The target is an endonuclease from Acidilobus, or possibly one domain of it, and the site is a mostly helical surface that mixes leucines with charged side chains.

Target sequence: MGVSRFHARLQYIVASYLKEKGYSVDVERCVDGIHHADVYADNGKETVIVEVETGYVPPIFIERAEEYLWARTIVKTIKYACLASEFYIATPSYVKMAVPSILLEPTDSYDEVLNASRLVGLYFGERWAEETLKRVHECRLTGLMLVNISRRGVKVLKGRELEALTTFNV

The binder is a nanobody (VHH), starting from: QVQLVESGGGLVQAGGSLRLSCAASGSNLSLYYYGWYRQAPGKQRDFLAVIFPSGSTFYADSVKGRFTISRDNAKNTAYLQMNSLKVEDTAVYYCAAIGFTPNLERYWGQGTQVTVSS

Here is the predicted structure of the unmutated complex.
Amino acid sequence: MGVSRFHARLQYIVASYLKEKGYSVDVERCVDGIHHADVYADNGKETVIVEVETGYVPPIFIERAEEYLWARTIVKTIKYACLASEFYIATPSYVKMAVPSILLEPTDSYDEVLNASRLVGLYFGERWAEETLKRVHECRLTGLMLVNISRRGVKVLKGRELEALTTFNV
Amino acid sequence: QVQLVESGGGLVQAGGSLRLSCAASGSNLSLYYYGWYRQAPGKQRDFLAVIFPSGSTFYADSVKGRFTISRDNAKNTAYLQMNSLKVEDTAVYYCAAIGFTPNLERYWGQGTQVTVSS
């Protein structure tokens, strides 16, 4: 499995939730010949990808942790969102997520997109900075899955509920 | 200290072409983005184009197909080729160099005037 025990536990809670909703579910599925989605679900009409976010930040970025996680959310969305009908980030219910507003609604502001690209480039390199500039308006975050680990439950936040979480601007 | 100097602006008739240059000095900027922006009187600065160290490019919709950004790392210089100019392209044009350093440094030129007459 190439992921931490904690990451794997979140994956299986999400997978169980989606199976109960009538999906056939794979974990760590190769979706484009290169990248492995944490959870891939298919019910014959729609496909779903869910990527787990534990909130881990490398120690060298700890003083800029919010900015790093913000940029990581963009990279995950660009990597996976267009490969399924819906794309979610799953995180423990106690982790505060700041959702990049550019993943929820298109923006007219090139400065906003360029600033997001620069931050992605700082943490994840030029390739992902370029992908952000070119593709961010095509790639949507459908929602968050808040995971209660002790009860093994999932709460889905979409639409207006996500708007309350867009607190970080670059 | 890094300095950026734009040149190549001037008066041109609608439908014409100009080529802007942005000469960098004080440091080797081969690992920086170069960007072009413009600002018309009384308006906010508009993004036009960016070129990555790799040579990959990205353009604002308003100039895509008419403007071409390029770079010559040996000369520490970026260029903006502007074709099919319109009166609405009249502005001061600014070059920017943008680093991937942790401090997110951005350097600006002083600008060069482009005036498009009908």
């Amino acid at each position: 499995m190439g992921v931490s025990r904690f990451h794997a536990r979140l994956q299986y809670i999400v997978a169980s939730y989606l199976k109960e909703k009538g999906y056939s579910v794979d974990v760590e599925r190769c979706v484009d010949g290169i990248h492995h989605a944490d959870v891939y679900a298919d019910n014959g009409k729609e496909t779903v990808i869910v990527e787990v976010e534990t909130g881990y930040v490398p120690p060298i970025f700890i003083e800029r942790a919010e900015e790093y996680l913000w940029a990581r959310t963009i990279v995950k969305t660009i990597k996976y969102a267009c490969l399924a009908s819906e794309f979610y980030i799953a995180t423990p219910s106690y982790v505060k997520m700041a959702v990049p507003s550019i993943l929820l609604e298109p923006t007219d502001s090139y400065d906003e997109v360029l600033n997001a690209s620069r931050l992605v480039g700082l943490y994840f390199g030029e390739r992902w900075a370029e992908e952000t500039l070119k593709r961010v308006h095509e790639c949507r975050l459908t929602g968050l899955m808040l995971v209660n680990i002790s009860r093994r439950g999932v709460k889905v936040l979409k639409g207006r509920e996500l708007e309350a979480l867009t607190t970080f601007n670059v | 200290q890094v300095q950026l100097v734009e040149s190549g602006g001037g008066l041109v008739q609608a439908g014409g072409s100009l080529r802007l240059s942005c000469a960098a000095s004080g440091s080797n900027l081969s690992l920086y983005y170069y960007g072009w922006y413009r600002q018309a009187p009384g308006k906010q600065r508009d993004f036009l184009a960016v070129i990555f160290p790799s040579g990959s490019t990205f353009y604002a919709d308003s100039v895509k197909g008419r403007f071409t950004i390029s770079r010559d790392n040996a000369k520490n210089t970026a260029y903006l080729q502007m074709n099919s100019l319109k009166v609405e392209d009249t502005a001061v044009y600014y070059c920017a160099a943008i680093g991937f350093t942790p401090n997110l440094e951005r350097y600006w030129g002083q600008g060069t005037q482009v005036t498009v007459s009908s």

Numbering is sequential along each chain and follows no antibody scheme. At the start, the nanobody's CDR2 lies against target E126, A129, E130, L133 and K134, its CDR3 sits around target R118, and its framework meets target Y110. Every structure and every effect on binding described here comes from computation, with nothing measured at the bench. Each mutant is built on and compared with the current lead, the best design up to that point.

## Mutant 1: S56I

S56 in CDR2 hydrogen-bonds to target E130. Swapping it for isoleucine gives a predicted loss, and the complex can no longer be modelled reliably. The missing hydroxyl or an awkward fit of the β-branched side chain could be responsible.

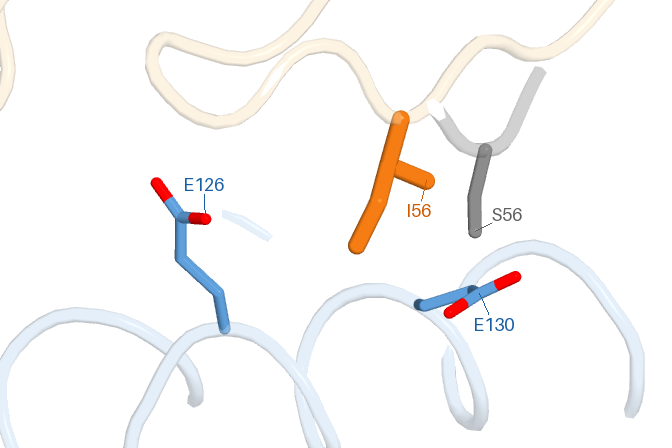
S56I near target E126 and E130, with the old side chain gray, the new one orange and target residues blue. Each close-up shows one of several predicted models, with close polar atoms joined by dashes; a bond that most other predictions lack is treated as absent in the text.

## Mutant 2: S54N, F58L

In CDR2, S54 hydrogen-bonds to target E126, while F58 rests against target Y110, L133 and K134. The predicted loss from changing both is large. No trustworthy binding arrangement emerges, so the cause could be disturbed hydrogen bonding, the missing ring, or both.

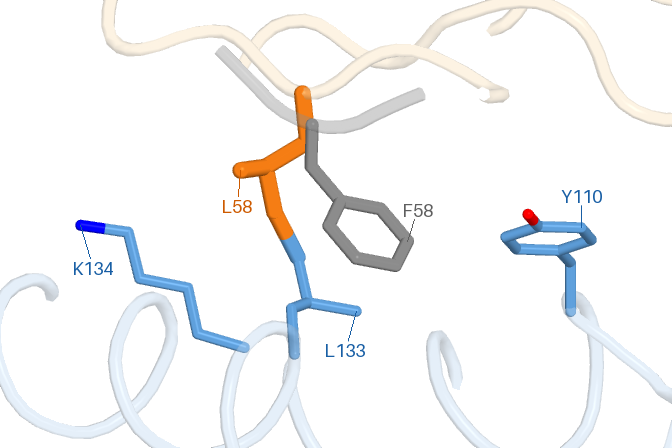
F58L beside target Y110, L133 and K134.

## Mutant 3: F52E

Glutamate replaces CDR2's F52, whose ring lies across target E126, A129, E130 and L133. The result is a predicted loss, with the nanobody's placement uncertain. An acid between target glutamates probably adds repulsion while giving up nonpolar contact.

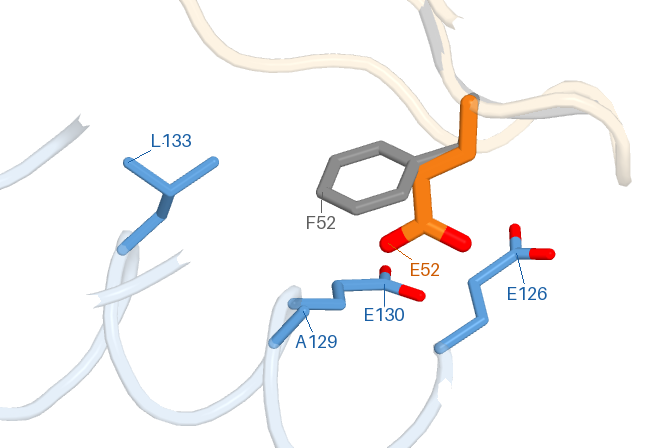
F52E laid onto the earlier design's pose, with target E126, A129, E130 and L133.

## Mutant 4: V50I

V50 in CDR2 only grazes target L133, and isoleucine makes it one carbon larger. Predicted binding is essentially unchanged. I50 brushes target L114 as well as L133, apparently too lightly to matter, and the swap is not kept.

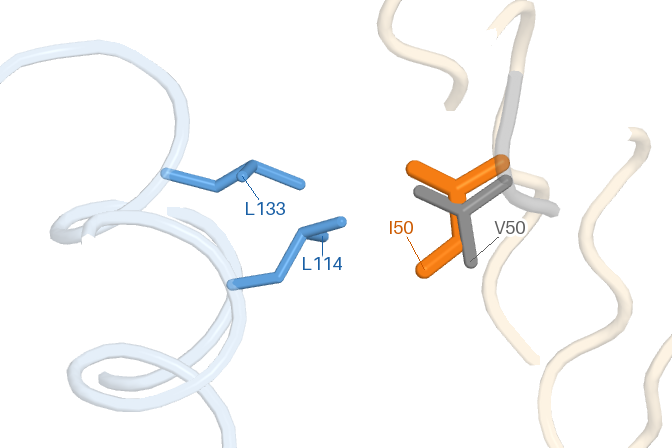
V50I near target L114 and L133.

## Mutant 5: S56L, I98L, P102F

Binder S56 hydrogen-bonds to target E130. In CDR3, I98 leans on target R118 and P102 has a backbone hydrogen bond with target R64. Together the swaps produce neither a predicted gain nor a loss, so the starting design stays.

L56 now rests on target E130, L98 keeps the R118 contact, and F102 reaches target R64, L122 and Y123. Added packing may offset the lost hydrogen bonds. Evidently the hydroxyl at binder position 56 is dispensable in this combination.

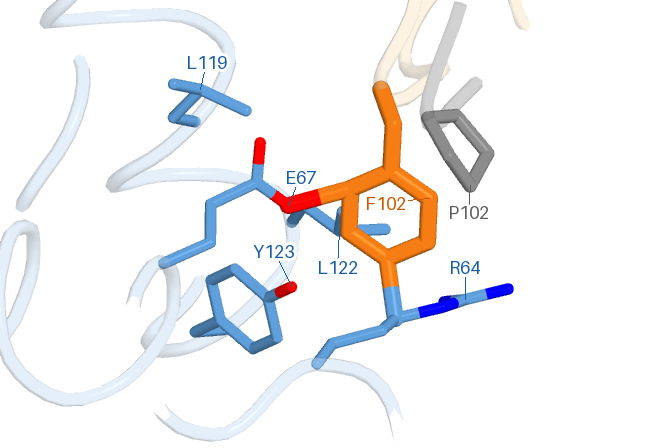
P102F with target R64, E67, L119, L122 and Y123, the old binder laid onto the new pose.

## Mutant 6: F52M, P102W, R106W

Binder F52 covers the target patch from E126 to L133, and binder P102 bonds to target R64. R106 in CDR3 holds its positive charge near that of target R118. The prediction comes out about level, and none of the swaps is kept.

M52 touches the same residues as the phenylalanine, suggesting that a flexible nonpolar chain can stand in. W102 spreads over target F61, R64, L122 and Y123, while W106 skims target D111, L114 and R118. Helpful and harmful effects could be cancelling.

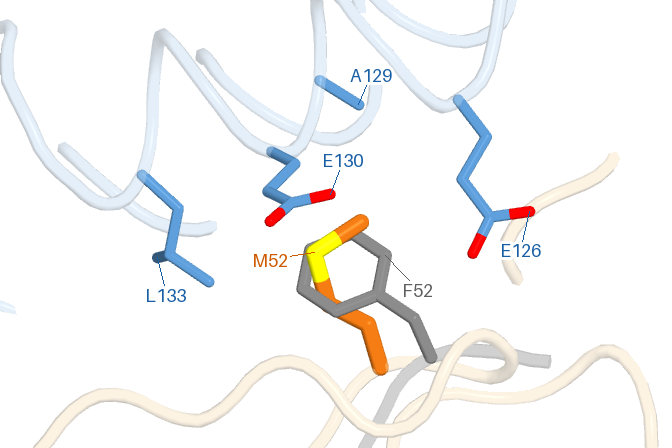
F52M against target E126, A129, E130 and L133.

## Mutant 7: F52W

Binder F52, seated on target E126, A129, E130 and L133, now becomes tryptophan. A large predicted loss follows, and the model finds no convincing way to dock the nanobody. The double ring is probably too bulky for a space that accommodates phenylalanine or methionine.

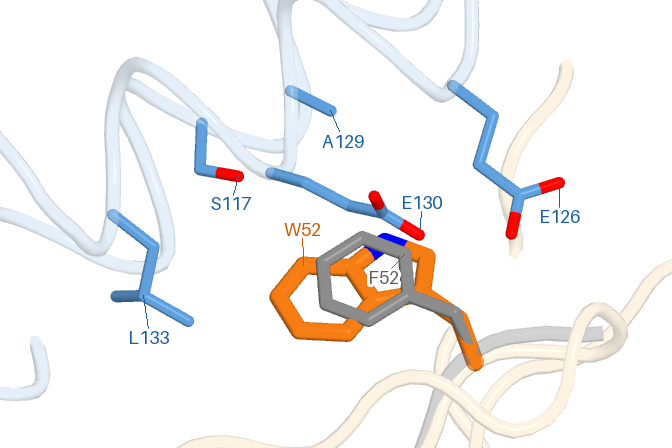
F52W with target S117, E126, A129, E130 and L133.

## Mutant 8: L31N, G99P

Neither L31 in CDR1 nor G99 in CDR3 touches the target consistently. Swapping both brings a predicted gain, and this mutant becomes the current lead.

Binder P99 and T101 now make backbone hydrogen bonds with target R118, and binder P102 trades its bond to target R64 for packing against L119. Proline restricts a backbone that glycine leaves flexible, so it may hold CDR3 in a shape that suits R118. Binder N31 still has no lasting contact, though its contribution cannot be separated out.

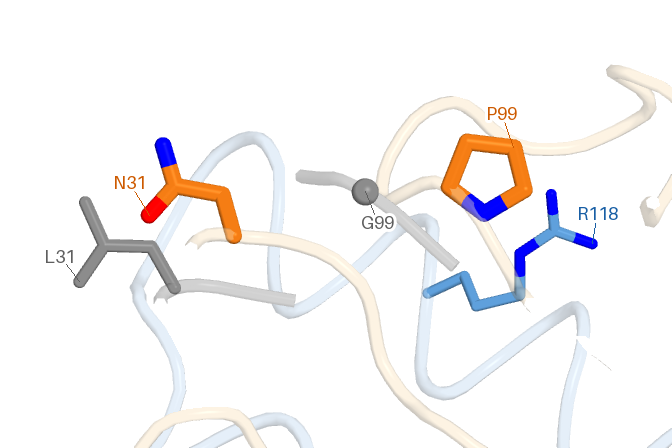
G99P and L31N, with target R118.

## Mutant 9: Y33W, F52P, P99V

In the current lead, Y33 of CDR1 lies against target L114, F52 occupies its patch from E126 to L133, and P99 has its backbone bond with target R118. Replacing all three causes a large predicted loss. Without a dependable structure the cause stays open, although proline could distort CDR2 and valine could loosen CDR3.

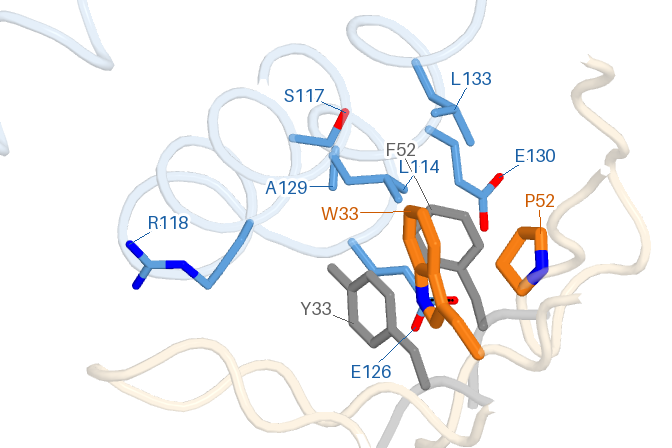
F52P and Y33W among target L114, S117, R118, E126, A129, E130 and L133.

## Mutant 10: Y33K, R106H

Binder Y33 contacts target L114, and binder R106 forms a salt bridge with target D111 while remaining near R118. Here the predicted loss is large, and no clear pose survives. Lysine would replace a ring with a positive charge in the neighborhood of target R118, but the histidine may share the blame.

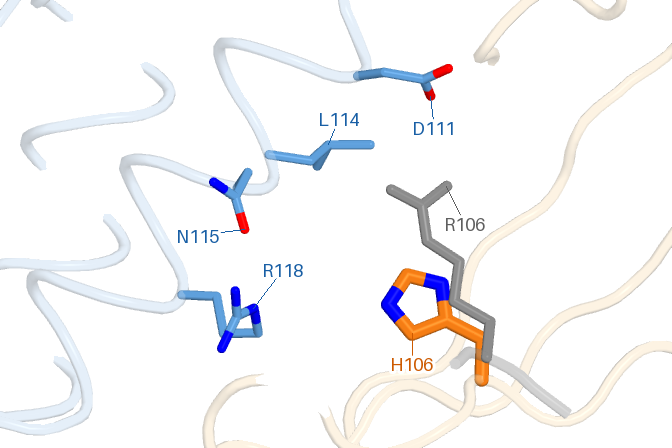
R106H near target D111, L114, N115 and R118.

## Mutant 11: R106Y

Binder R106, paired with target D111 but close to the like charge of R118, is changed alone. Tyrosine delivers a predicted gain and joins L31N and G99P in the current lead.

Y106 makes only glancing contact with target D111, L114 and R118, so new packing explains little. More likely, a neutral ring relieves repulsion while still filling the space, and that outweighs the lost salt bridge. The earlier tryptophan and histidine here came with other swaps, which obscures their own effects.

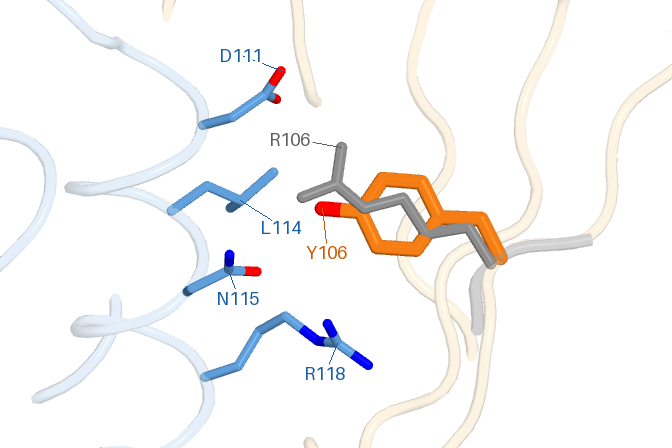
R106Y near target D111, L114, N115 and R118.

## Mutant 12: F100Y, T101D, P102I

These are neighbors in CDR3. F100 lies on target G121 and L122, T101 and P102 make backbone hydrogen bonds with target R118, and P102 also presses on R118, L119 and L122. The outcome is a predicted gain, and all three swaps are carried forward.

Y100 adds contact with target R118. D101 keeps the backbone bond and forms a salt bridge with target R64, despite approaching the like charge of E67. I102 fits against target E67, R118 and L119. Elsewhere, binder Y33 gains hydrogen bonds to target S117 and the backbone of R118. The new polar contacts plausibly help, but no single swap can be credited.

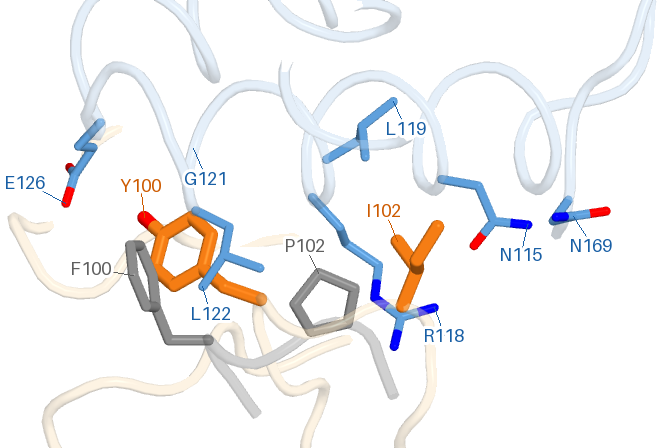
P102I and F100Y with target N115, R118, L119, G121, L122, E126 and N169.

## Mutant 13: F52Y, S54K, T57M

In CDR2, F52 spans its patch from target E126 to L133, S54 hydrogen-bonds to target E126, and T57 just reaches target K134. This combination suffers a large predicted loss and cannot be placed with confidence. Tyrosine's hydroxyl may crowd the patch, and lysine, despite its complementary charge, may be too long to replace serine at E126.

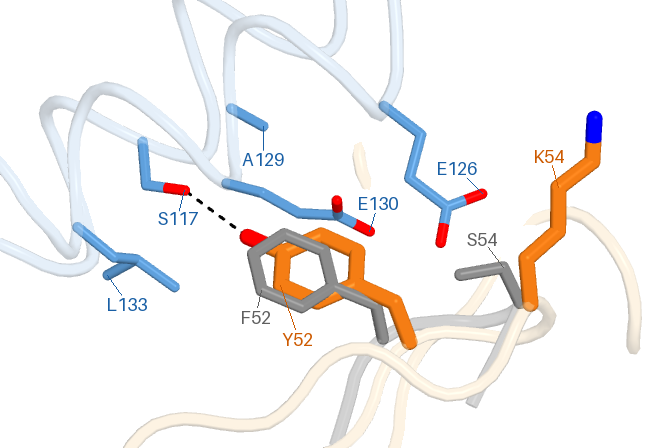
F52Y and S54K beside target S117, E126, A129, E130 and L133.

## Mutant 14: Y106S

In the current lead, binder Y106 has settled against target R118. Shrinking it to serine means a large predicted loss.

S106 has no persistent contact with the target. Binder Y33 also loses its bonds to the backbone of target S117 and R118, and framework Y37 loses its bond to target D111. Being neutral is therefore not enough at this position, where the ring seems to support the surrounding interface.

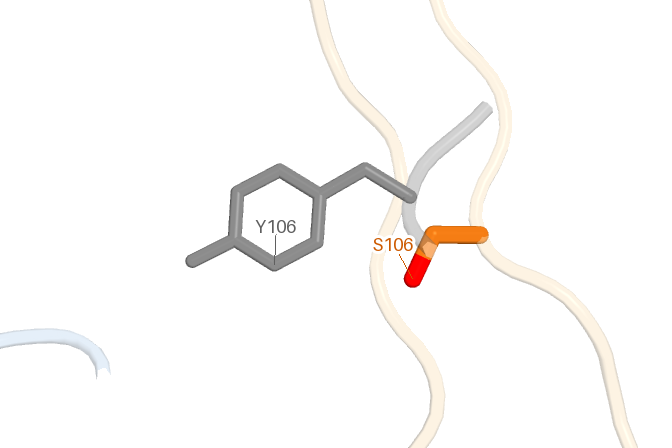
Y106S, with the old binder laid onto the new pose and no target residue close enough to draw.

## Mutant 15: P53S, S56T, I102F

In CDR2, P53 grazes target E126, and S56 both touches and hydrogen-bonds to target E130. In CDR3, I102 contacts target E67, R118 and L119. The swaps add up to a large predicted loss.

CDR2 looks well served, since S53 hydrogen-bonds to target E126 and T56 retains the E130 contacts. However, F102 touches target N115 in place of E67, and binder Y33 loses its hold on target L114 and S117. That disturbance may outweigh the new bonds. Phenylalanine at 102 was tolerated in mutant 5, so it cannot simply be blamed.

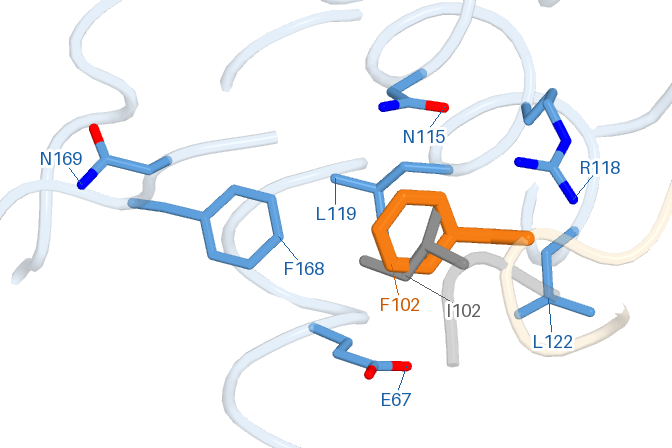
I102F with target E67, N115, R118, L119, L122, F168 and N169.

## Mutant 16: F58L

Binder F58, which bridges target Y110, L133 and K134, is now swapped on its own. The predicted loss is large.

L58 still meets target Y110 and L133 but no longer K134. Farther away, binder Y33 loses its bonds to the target backbone and binder Y100 leaves target R118. The broad ring probably helps seat the whole nanobody, and its removal may also account for mutant 2.

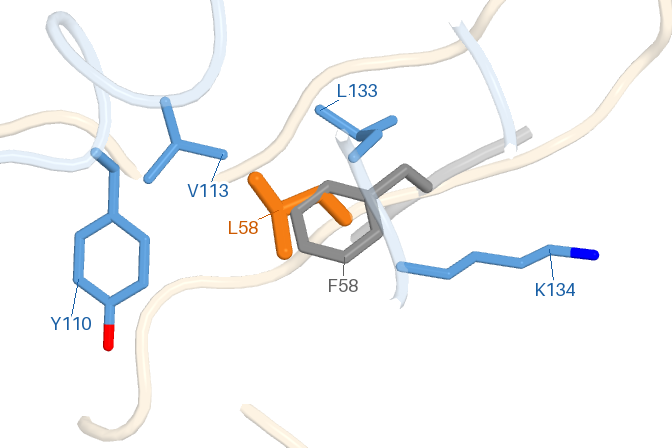
F58L beside target Y110, V113, L133 and K134.

## The overall best design

Mutant 12 is the best overall, carrying L31N, G99P, F100Y, T101D, P102I and R106Y. It shows a large predicted gain over the start, and its interface is modelled with confidence.

Final sequence: QVQLVESGGGLVQAGGSLRLSCAASGSNLSNYYYGWYRQAPGKQRDFLAVIFPSGSTFYADSVKGRFTISRDNAKNTAYLQMNSLKVEDTAVYYCAAIPYDINLEYYWGQGTQVTVSS

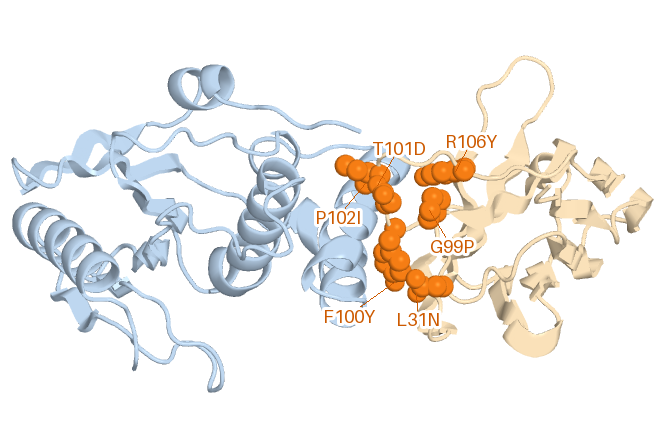
The final complex, with the target pale blue, the binder pale orange and side chains that differ from the start as orange spheres.

The predictions favor leaving CDR2 as it began. That means a nonpolar side chain of about phenylalanine's size at 52, an aromatic ring at 58, and small hydrogen-bonding residues at 54 and 56 facing target E126 and E130, though the evidence for those serines is less clean. Framework F47, A60 and D61 hold target Y110, while binder Y33 supplies both packing and hydrogen bonds around target L114, S117 and R118.

In CDR3, the predictions favor a loop fitted around target R118, with proline at 99, backbone hydrogen bonds to the arginine, and a neutral ring at 106. Binder Y100, D101 and I102 are favored as a set, covering target L119 and L122 and offering an acid to target R64.

They argue against an acid or an oversized ring at binder position 52, isoleucine at 56, leucine at 58, and arginine or a tiny side chain at 106. Be wary, too, of swaps that disturb binder Y33's hydrogen bonds, whose disappearance repeatedly accompanies large predicted losses even when new contacts form elsewhere.